Substitutions in an antibody Fv against a Pseudomonas DUF1090 family protein

An aspartate sits among glutamine and asparagine side chains on a helix of the target, a DUF1090 family protein from Pseudomonas. Nearby, another helix presents leucine and methionine. All structures and binding outcomes here come from computational prediction, not measurement.

Target sequence: MKRTALFFAAAVLASPAFAADDLCTVKMQQLDDNTNAMETLGSPLKEQVEEHKMMAEKARSAGNSEDCATHATKALELLMKTDSQVN

Starting Fv: VH: DVQLQESGPGLVKPSQSLSLTCSVTGYSITGRSYWSWIRQFPGNKLEWMGYISYKGETYFNPSLKSRFSITRDTSKNQFFLKLNSVTTEDTATYYCTRENNVFKGMDFWGQGTSVTVSS VL: DIQLTQTTSSLSASLGDRVTISCRASQDISYRLNWYQQKPDGTVKLLIYYASNLQSGVPSRFTASGSGRDYSLAISNLEQEDIATYFCQQFPPNSWTFGGGTKLEIK

In silico complex, binder last:
Amino acid sequence: MKRTALFFAAAVLASPAFAADDLCTVKMQQLDDNTNAMETLGSPLKEQVEEHKMMAEKARSAGNSEDCATHATKALELLMKTDSQVN
Amino acid sequence: DVQLQESGPGLVKPSQSLSLTCSVTGYSITGRSYWSWIRQFPGNKLEWMGYISYKGETYFNPSLKSRFSITRDTSKNQFFLKLNSVTTEDTATYYCTRENNVFKGMDFWGQGTSVTVSS
Amino acid sequence: DIQLTQTTSSLSASLGDRVTISCRASQDISYRLNWYQQKPDGTVKLLIYYASNLQSGVPSRFTASGSGRDYSLAISNLEQEDIATYFCQQFPPNSWTFGGGTKLEIK
Repeated sequence: MKRTALFFAAAVLASPAFAADDLCTVKMQQLDDNTNAMETLGSPLKEQVEEHKMMAEKARSAGNSEDCATHATKALELLMKTDSQVN
Repeated sequence: DVQLQESGPGLVKPSQSLSLTCSVTGYSITGRSYWSWIRQFPGNKLEWMGYISYKGETYFNPSLKSRFSITRDTSKNQFFLKLNSVTTEDTATYYCTRENNVFKGMDFWGQGTSVTVSS
Repeated sequence: DIQLTQTTSSLSASLGDRVTISCRASQDISYRLNWYQQKPDGTVKLLIYYASNLQSGVPSRFTASGSGRDYSLAISNLEQEDIATYFCQQFPPNSWTFGGGTKLEIK
């Protein structure tokens, strides 16, 4: 594990889409900045947004940046839809 | 479709007050959004002046010495800027905008109204 | 007080080119940065919100990235309609501030 892992470090990186921070990180920061908006949601939308946020957090902890970004984006889409419908 | 339009005098004399109206159509100003005034000086510098929220709460740029107020009339779906004791340094194009509460971007802008402060 | 610096105030390019416009903040702003396009007639449009998100209705040839203090907007396959001034803008909790703008001309 220790010394042999160094042989493969560079090969783990895949595509030029590897910016300094990935989409998961940006979307999760955006969710964190919108805590108040999430707290004011009614059911069942509140539970849907919270579920997607929880799934994004779990995926990030597991190193699955694609699933993290997918769920974080879905949470934000649901939140944005509700905000635009307010009158 | 959301539209904003500024109106008001194009010329104001020094020491007088500047009053501008933003008329909003296609969306209620009591919807969950923030309604801002931004001005652009000669030479293109943009300055955020402040907002009035969907709840009627105001917040002003702390670097501006509170020479102005932002108010609204929900029955007309309008919000207003009043700037007191103007000087030639207040000469600018004034924009009204809607800020989306979630992504914090100004997604709708008026066309802008040019205001000159001159004797 | 956060300052945003767009070191390139004017940029000239040809149709079909790719250009990159930079914006540097005086401190870490954690992706809290938007990009706007101002046409010569004064009309303003949101292009990018929250560092890298493309606003609805904006062509996919506009992209943006960045983190910390350093952000950029890229425009591919330049078209005549891209003649404009481009502004970066950061938003609270830090403050509302704009960069000085980068004017794009197509020659």

Binder residues carry H: for the heavy chain or L: for the light chain, and target residues have no prefix. Numbering is sequential along each chain. Each round starts from the reference, the best design so far.

Round 1, H:R32->H/L:Y31->L, is predicted to impair binding. In the starting design, H:R32 in CDR-H1 hydrogen-bonds to T40, and L:Y31 in CDR-L1 lies against T25, V26 and Q29. The variant cannot be placed reliably on the target. Histidine has less reach than arginine and leucine lacks tyrosine's broad face, so either could be responsible. The starting design remains the reference.

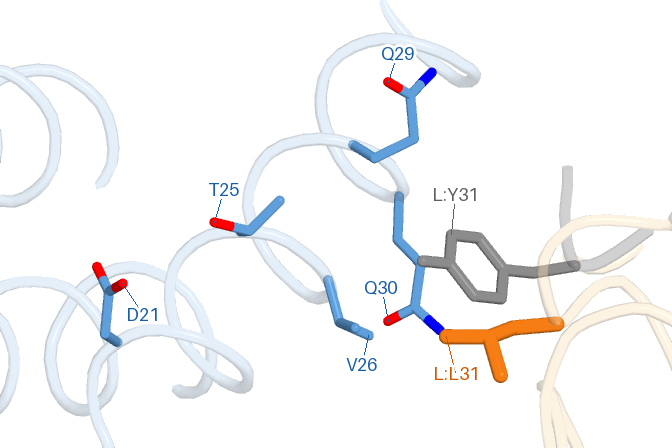
L:Y31->L beside T25, V26 and Q29, with the old side chain gray, the new one orange and target residues blue. These views use one predicted model apiece and draw its polar contacts as dashes; the text goes by what most predictions agree on, which may be fewer bonds.

In round 2, H:F103->M/L:S30->K is predicted to improve binding. Methionine in CDR-H3 takes over the phenylalanine's packing against M80, while lysine in CDR-L1 only grazes Q29, as serine did. In CDR-L2, L:Y50 gains a hydrogen bond to the Q29 backbone and L:N53 gains one to Q30. Flexible methionine may fit M80 more comfortably, but the substitutions' effects cannot be separated. Both are carried forward.

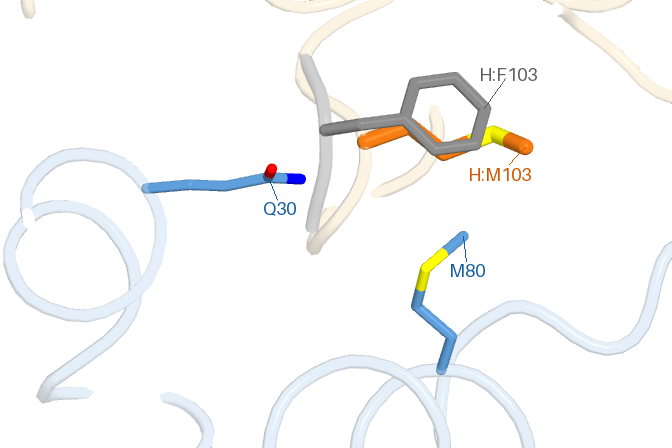
H:F103->M with Q30 and M80.

Round 3 makes H:K104->G in CDR-H3, and predicted binding is impaired. The lysine has only light contact with D33 and N34, yet without it no dependable complex emerges. Glycine may loosen the loop, and it removes a positive charge near the acidic D33. The lysine stays.

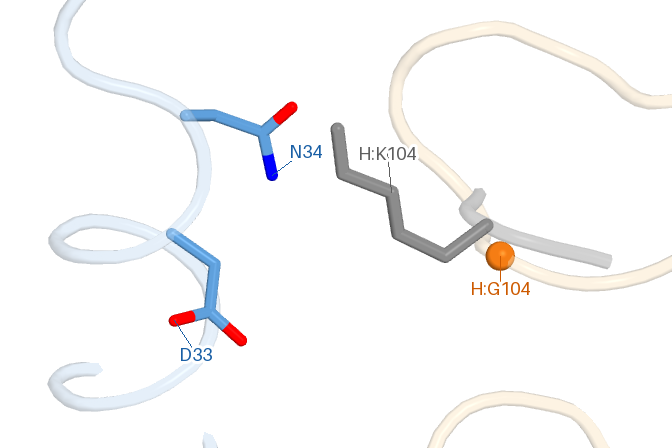
H:K104->G with D33 and N34.

L:N94->K, in round 4, leaves predicted binding about the same. Neither residue at this CDR-L3 position holds a contact with the target, so the added charge probably has nothing to act on. The reference is unchanged.

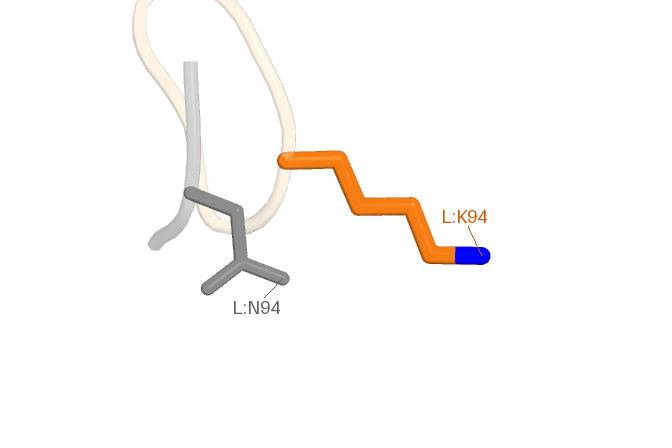
L:N94->K, with no target residue close enough to draw.

Round 5 tries H:R32->G, with little effect on predicted binding. In the current reference the arginine rests against D83 instead of bonding to T40. Glycine gives up that contact, while the L:K30 backbone gains a hydrogen bond to Q29, L:Y31 meets F18 and L:Y50 meets V26. The arginine appears dispensable here, perhaps because the light chain compensates, but the substitution is not adopted.

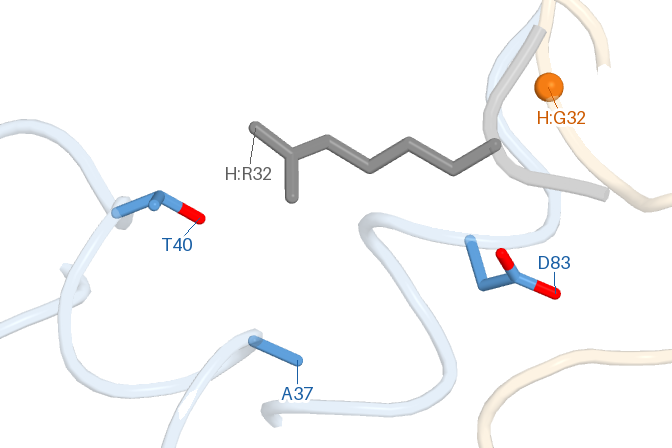
H:R32->G with A37, T40 and D83.

Round 6 combines H:K55->S/H:E99->R/L:A51->V and is predicted to improve binding. In CDR-L2, valine packs against the loop residue F18, which alanine scarcely reached, and a branched hydrocarbon suits that aromatic ring. The heavy-chain positions, in CDR-H2 and CDR-H3, have no lasting target contact before or after. The Fv shifts, gaining hydrogen bonds from H:K104 to N34 and from the H:T30 backbone to N87, and losing that from L:N53 to Q30. Valine offers the most direct explanation, although the others could act through loop shape or charge. All three enter the reference.

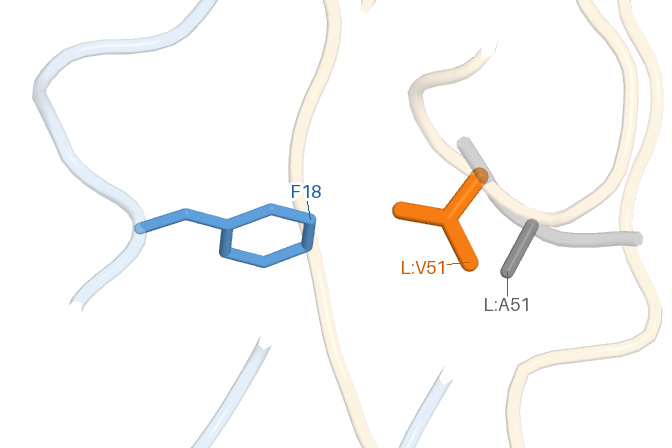
L:A51->V with F18.

H:T30->S/H:M103->Q/L:Y50->N, in round 7, is predicted to impair binding severely. In the reference, H:T30 in CDR-H1 hydrogen-bonds to N87, H:M103 lies against M80, and L:Y50 covers Q30 and D33 while hydrogen-bonding to the latter. The variant's placement is too uncertain to read contacts from. Losing the aromatic ring and putting a polar amide beside M80 are both plausible costs. None of the three is kept.

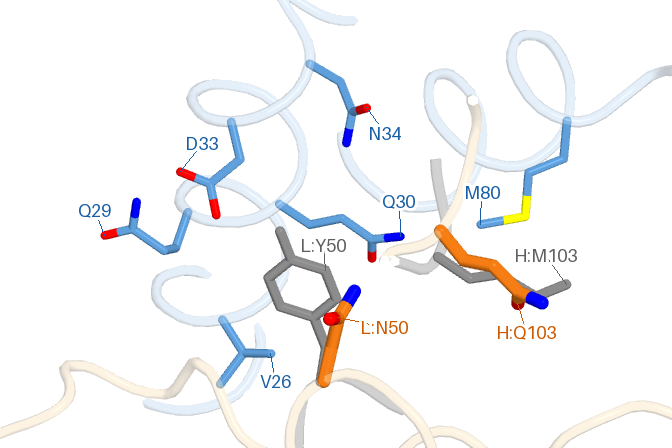
L:Y50->N and H:M103->Q laid onto the reference pose, with Q30, D33 and M80.

Round 8 makes L:Y50->H alone, and predicted binding falls sharply. Again no trustworthy pose results. Histidine is aromatic and can form hydrogen bonds, but it probably cannot both cover Q30 and reach D33 as the longer tyrosine does. The reference keeps L:Y50.

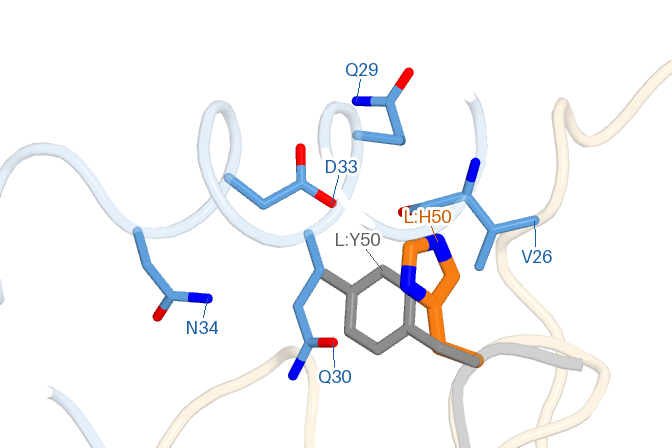
L:Y50->H laid onto the reference pose, with V26, Q30 and D33.

With L:N53->T in round 9, binding is predicted to improve. This CDR-L2 position hydrogen-bonds to K27 with either side chain. Elsewhere, the H:T30 backbone bond to N87 and the packing of L:S52 against F18 disappear, so the contacts do not explain the gain. Threonine, with fewer rotatable bonds, may hold its polar group more steadily. It joins the reference.

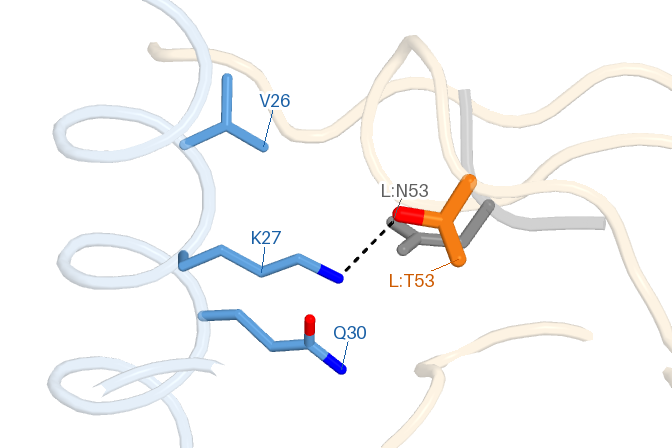
L:N53->T with V26, K27 and Q30.

Round 10 introduces H:R32->I/H:V102->F/L:R32->T, which is predicted to impair binding greatly. Isoleucine loses the hydrogen bond that H:R32 makes to T40 in this reference. In CDR-L1, threonine trades the L:R32 salt bridge with D33 for a glancing contact with Q29. In CDR-H3, H:V102 nestles against N34, L79 and M80 and bonds through its backbone to Q30 and N34. Phenylalanine reaches L76 but lets go of N34.

The Fv moves, L:K30 and L:Y31 gain bonds to Q29 and D22 respectively, H:Y27 leaves D83 and S84, and H:K104 loses its bond to N34. The polar contacts around D33 and N34 may be worth more than their replacements, though no single substitution can be blamed. The reference stands.

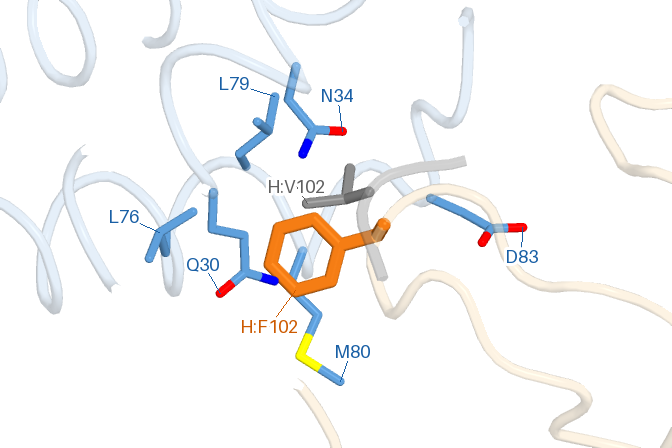
H:V102->F with Q30, N34, L76, L79 and M80.

Round 11, H:N100->H, makes no clear difference to predicted binding. The CDR-H3 asparagine has no stable target contact, and histidine merely brushes M80 and D83. The pose shifts and H:Y27 comes away from S84, apparently a minor exchange. The asparagine is retained.

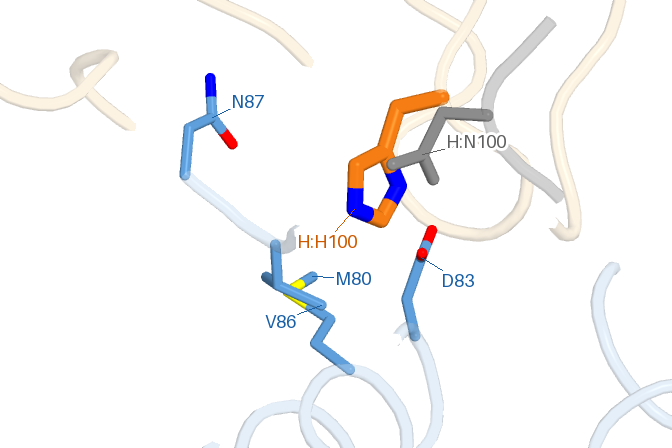
H:N100->H with M80, D83, V86 and N87.

In round 12, L:Y50->W is predicted to impair binding severely. The pose changes, and tryptophan lies against E47, Q48 and E51, a different patch from the tyrosine's Q30 and D33. H:K104 loses its bond to N34 and H:Y27 its packing on S84. Taken with histidine, this suggests that aromaticity is not enough and that tyrosine's shape and hydroxyl matter. Tryptophan is dropped.

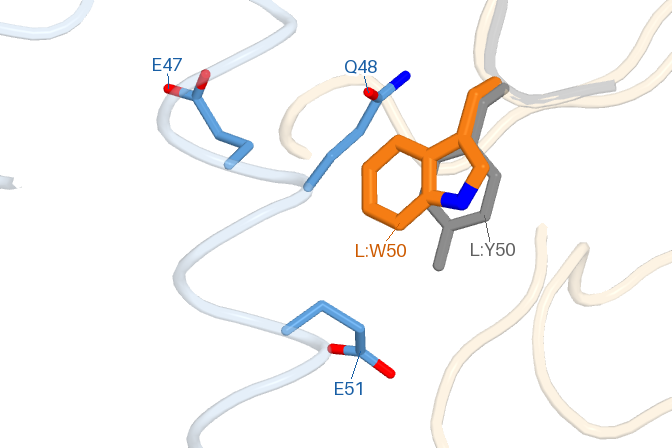
L:Y50->W with E47, Q48 and E51, the old binder laid onto the new pose.

H:Y27->S/H:R98->Y/H:V102->W, in round 13, brings a large loss of predicted binding. H:Y27 in CDR-H1 bonds to the D83 backbone and lies along S84, Q85 and V86, and serine keeps none of this. Neither H:R98 nor its replacement in CDR-H3 steadily engages the target. Tryptophan adds contacts with A37 and D83, including a hydrogen bond to D83, but lacks valine's backbone bonds to Q30 and N34. The pose shifts and the H:K104 bond to N34 also goes. The bulky ring may push the loop off the helix, though the lost tyrosine could matter too. The set is discarded.

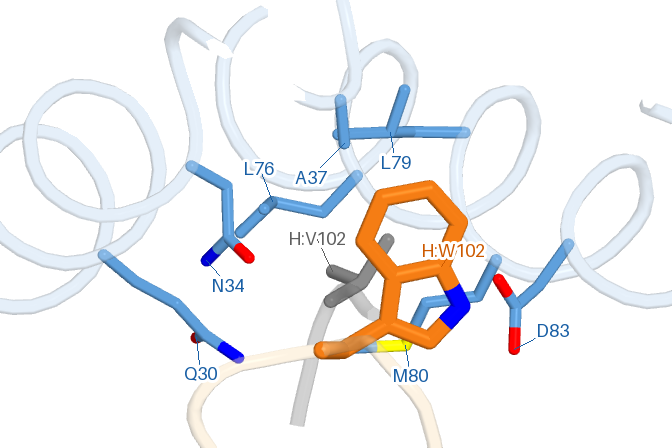
H:V102->W with Q30, N34, A37, L79, M80 and D83.

Round 14 tests H:S55->K/H:R99->Q/H:M106->L, and binding is predicted to be much impaired. None of these CDR-H2 and CDR-H3 positions keeps a target contact in either design. Even so, H:V102 stops packing against N34 and H:K104 loses its bond there, while H:N100 gains one to D83. An indirect change in how CDR-H3 sits is a reasonable inference. The reference holds.

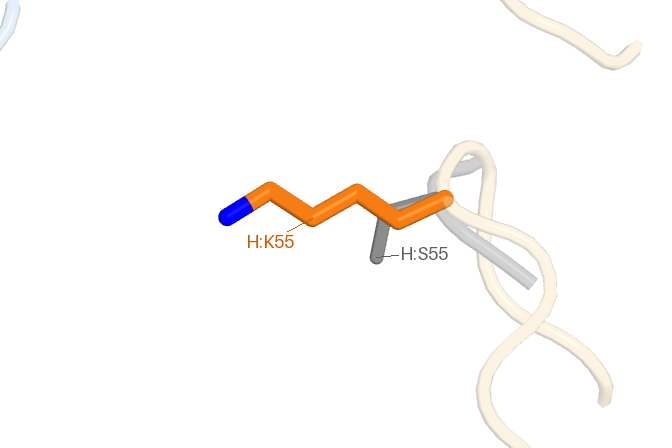
H:S55->K, the old binder laid onto the new pose, with no target residue close enough to draw.

After H:G26->R in round 15, predicted binding is essentially level. Both residues only skim V86 from CDR-H1, so the long side chain seems to find no partner. H:Y27 loses its packing on S84, at little apparent cost. Glycine stays.

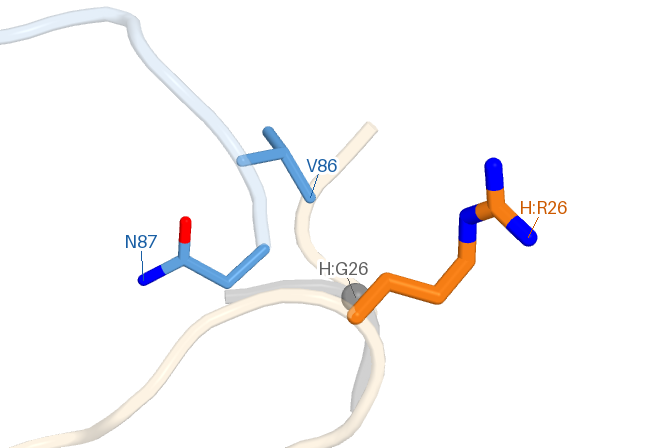
H:G26->R with V86 and N87.

Round 16, H:V102->A/L:Y50->H, is predicted to impair binding heavily. No reliable arrangement with the target is found. Alanine would offer less surface to N34, L79 and M80, but replacing the tyrosine at Q30 and D33 with histidine was already very damaging alone, so alanine's own effect is unknown. Neither is kept.

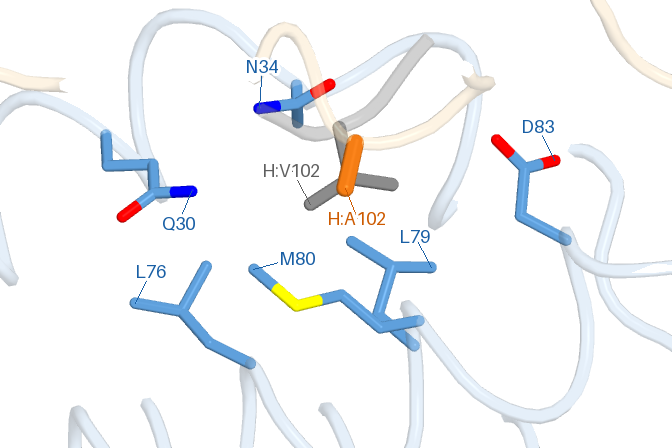
H:V102->A laid onto the reference pose, with Q30, N34, L79 and M80.

In round 17, H:N101->Q is predicted to improve binding. The CDR-H3 asparagine lightly touches N34, A37 and D83, and glutamine, the same amide on a longer arm, lightly touches only N34 and A37. These contacts do not account for the gain. The variant becomes the reference.

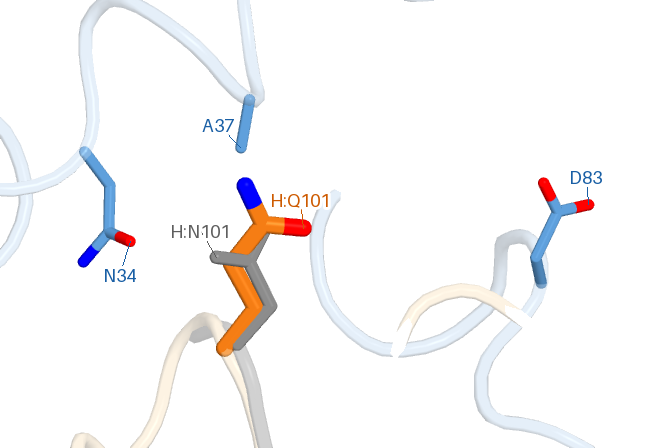
H:N101->Q with N34, A37 and D83.

This design is the best overall, carrying H:K55->S/H:E99->R/H:N101->Q/H:F103->M/L:S30->K/L:A51->V/L:N53->T. Its predicted binding is far better than the start's, with moderate confidence in the modelled interface.

Final Fv: VH: DVQLQESGPGLVKPSQSLSLTCSVTGYSITGRSYWSWIRQFPGNKLEWMGYISYSGETYFNPSLKSRFSITRDTSKNQFFLKLNSVTTEDTATYYCTRRNQVMKGMDFWGQGTSVTVSS VL: DIQLTQTTSSLSASLGDRVTISCRASQDIKYRLNWYQQKPDGTVKLLIYYVSTLQSGVPSRFTASGSGRDYSLAISNLEQEDIATYFCQQFPPNSWTFGGGTKLEIK

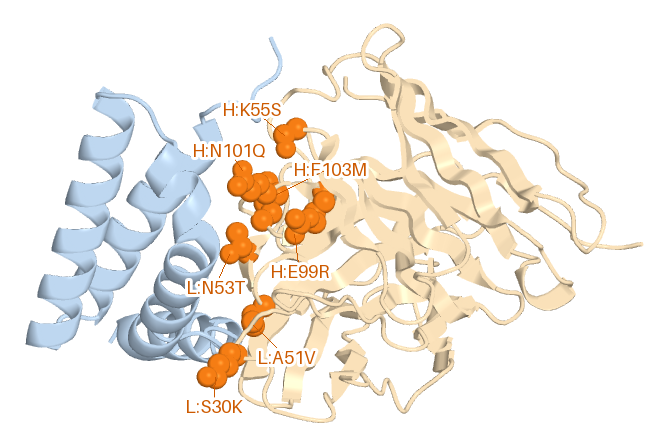
The whole final complex, with the target pale blue, the binder pale orange and side chains that differ from the start as orange spheres.

The predictions favor a binder centered on Q30, D33 and N34. The clearest preference is for tyrosine at L:Y50, which packs along the helix and hydrogen-bonds to D33. Positive side chains accompany it: L:R32 forms a salt bridge with D33, and H:K104 lies against D33 and bonds to N34. Toward L79 and M80, the favored designs use modest hydrophobic residues, H:V102 and H:M103, with the valine's backbone bonded to Q30 and N34. Around this core, L:V51 meets F18, L:T53 bonds to K27, H:Q101 sits near N34, and the rings of L:Y31 and H:Y27 cover V26 and V86 respectively. Of these preferences, only L:Y50, L:T53, H:Q101 and H:K104 rest on single substitutions.

The predictions argue against histidine or tryptophan in place of L:Y50 and glycine in place of H:K104. Less certainly, they disfavor large aromatics at H:V102, removal of the D33 salt bridge, and changes behind the interface that loosen CDR-H3's hold on N34. The single substitutions tried at H:G26, H:R32, H:N100 and L:N94 make little predicted difference.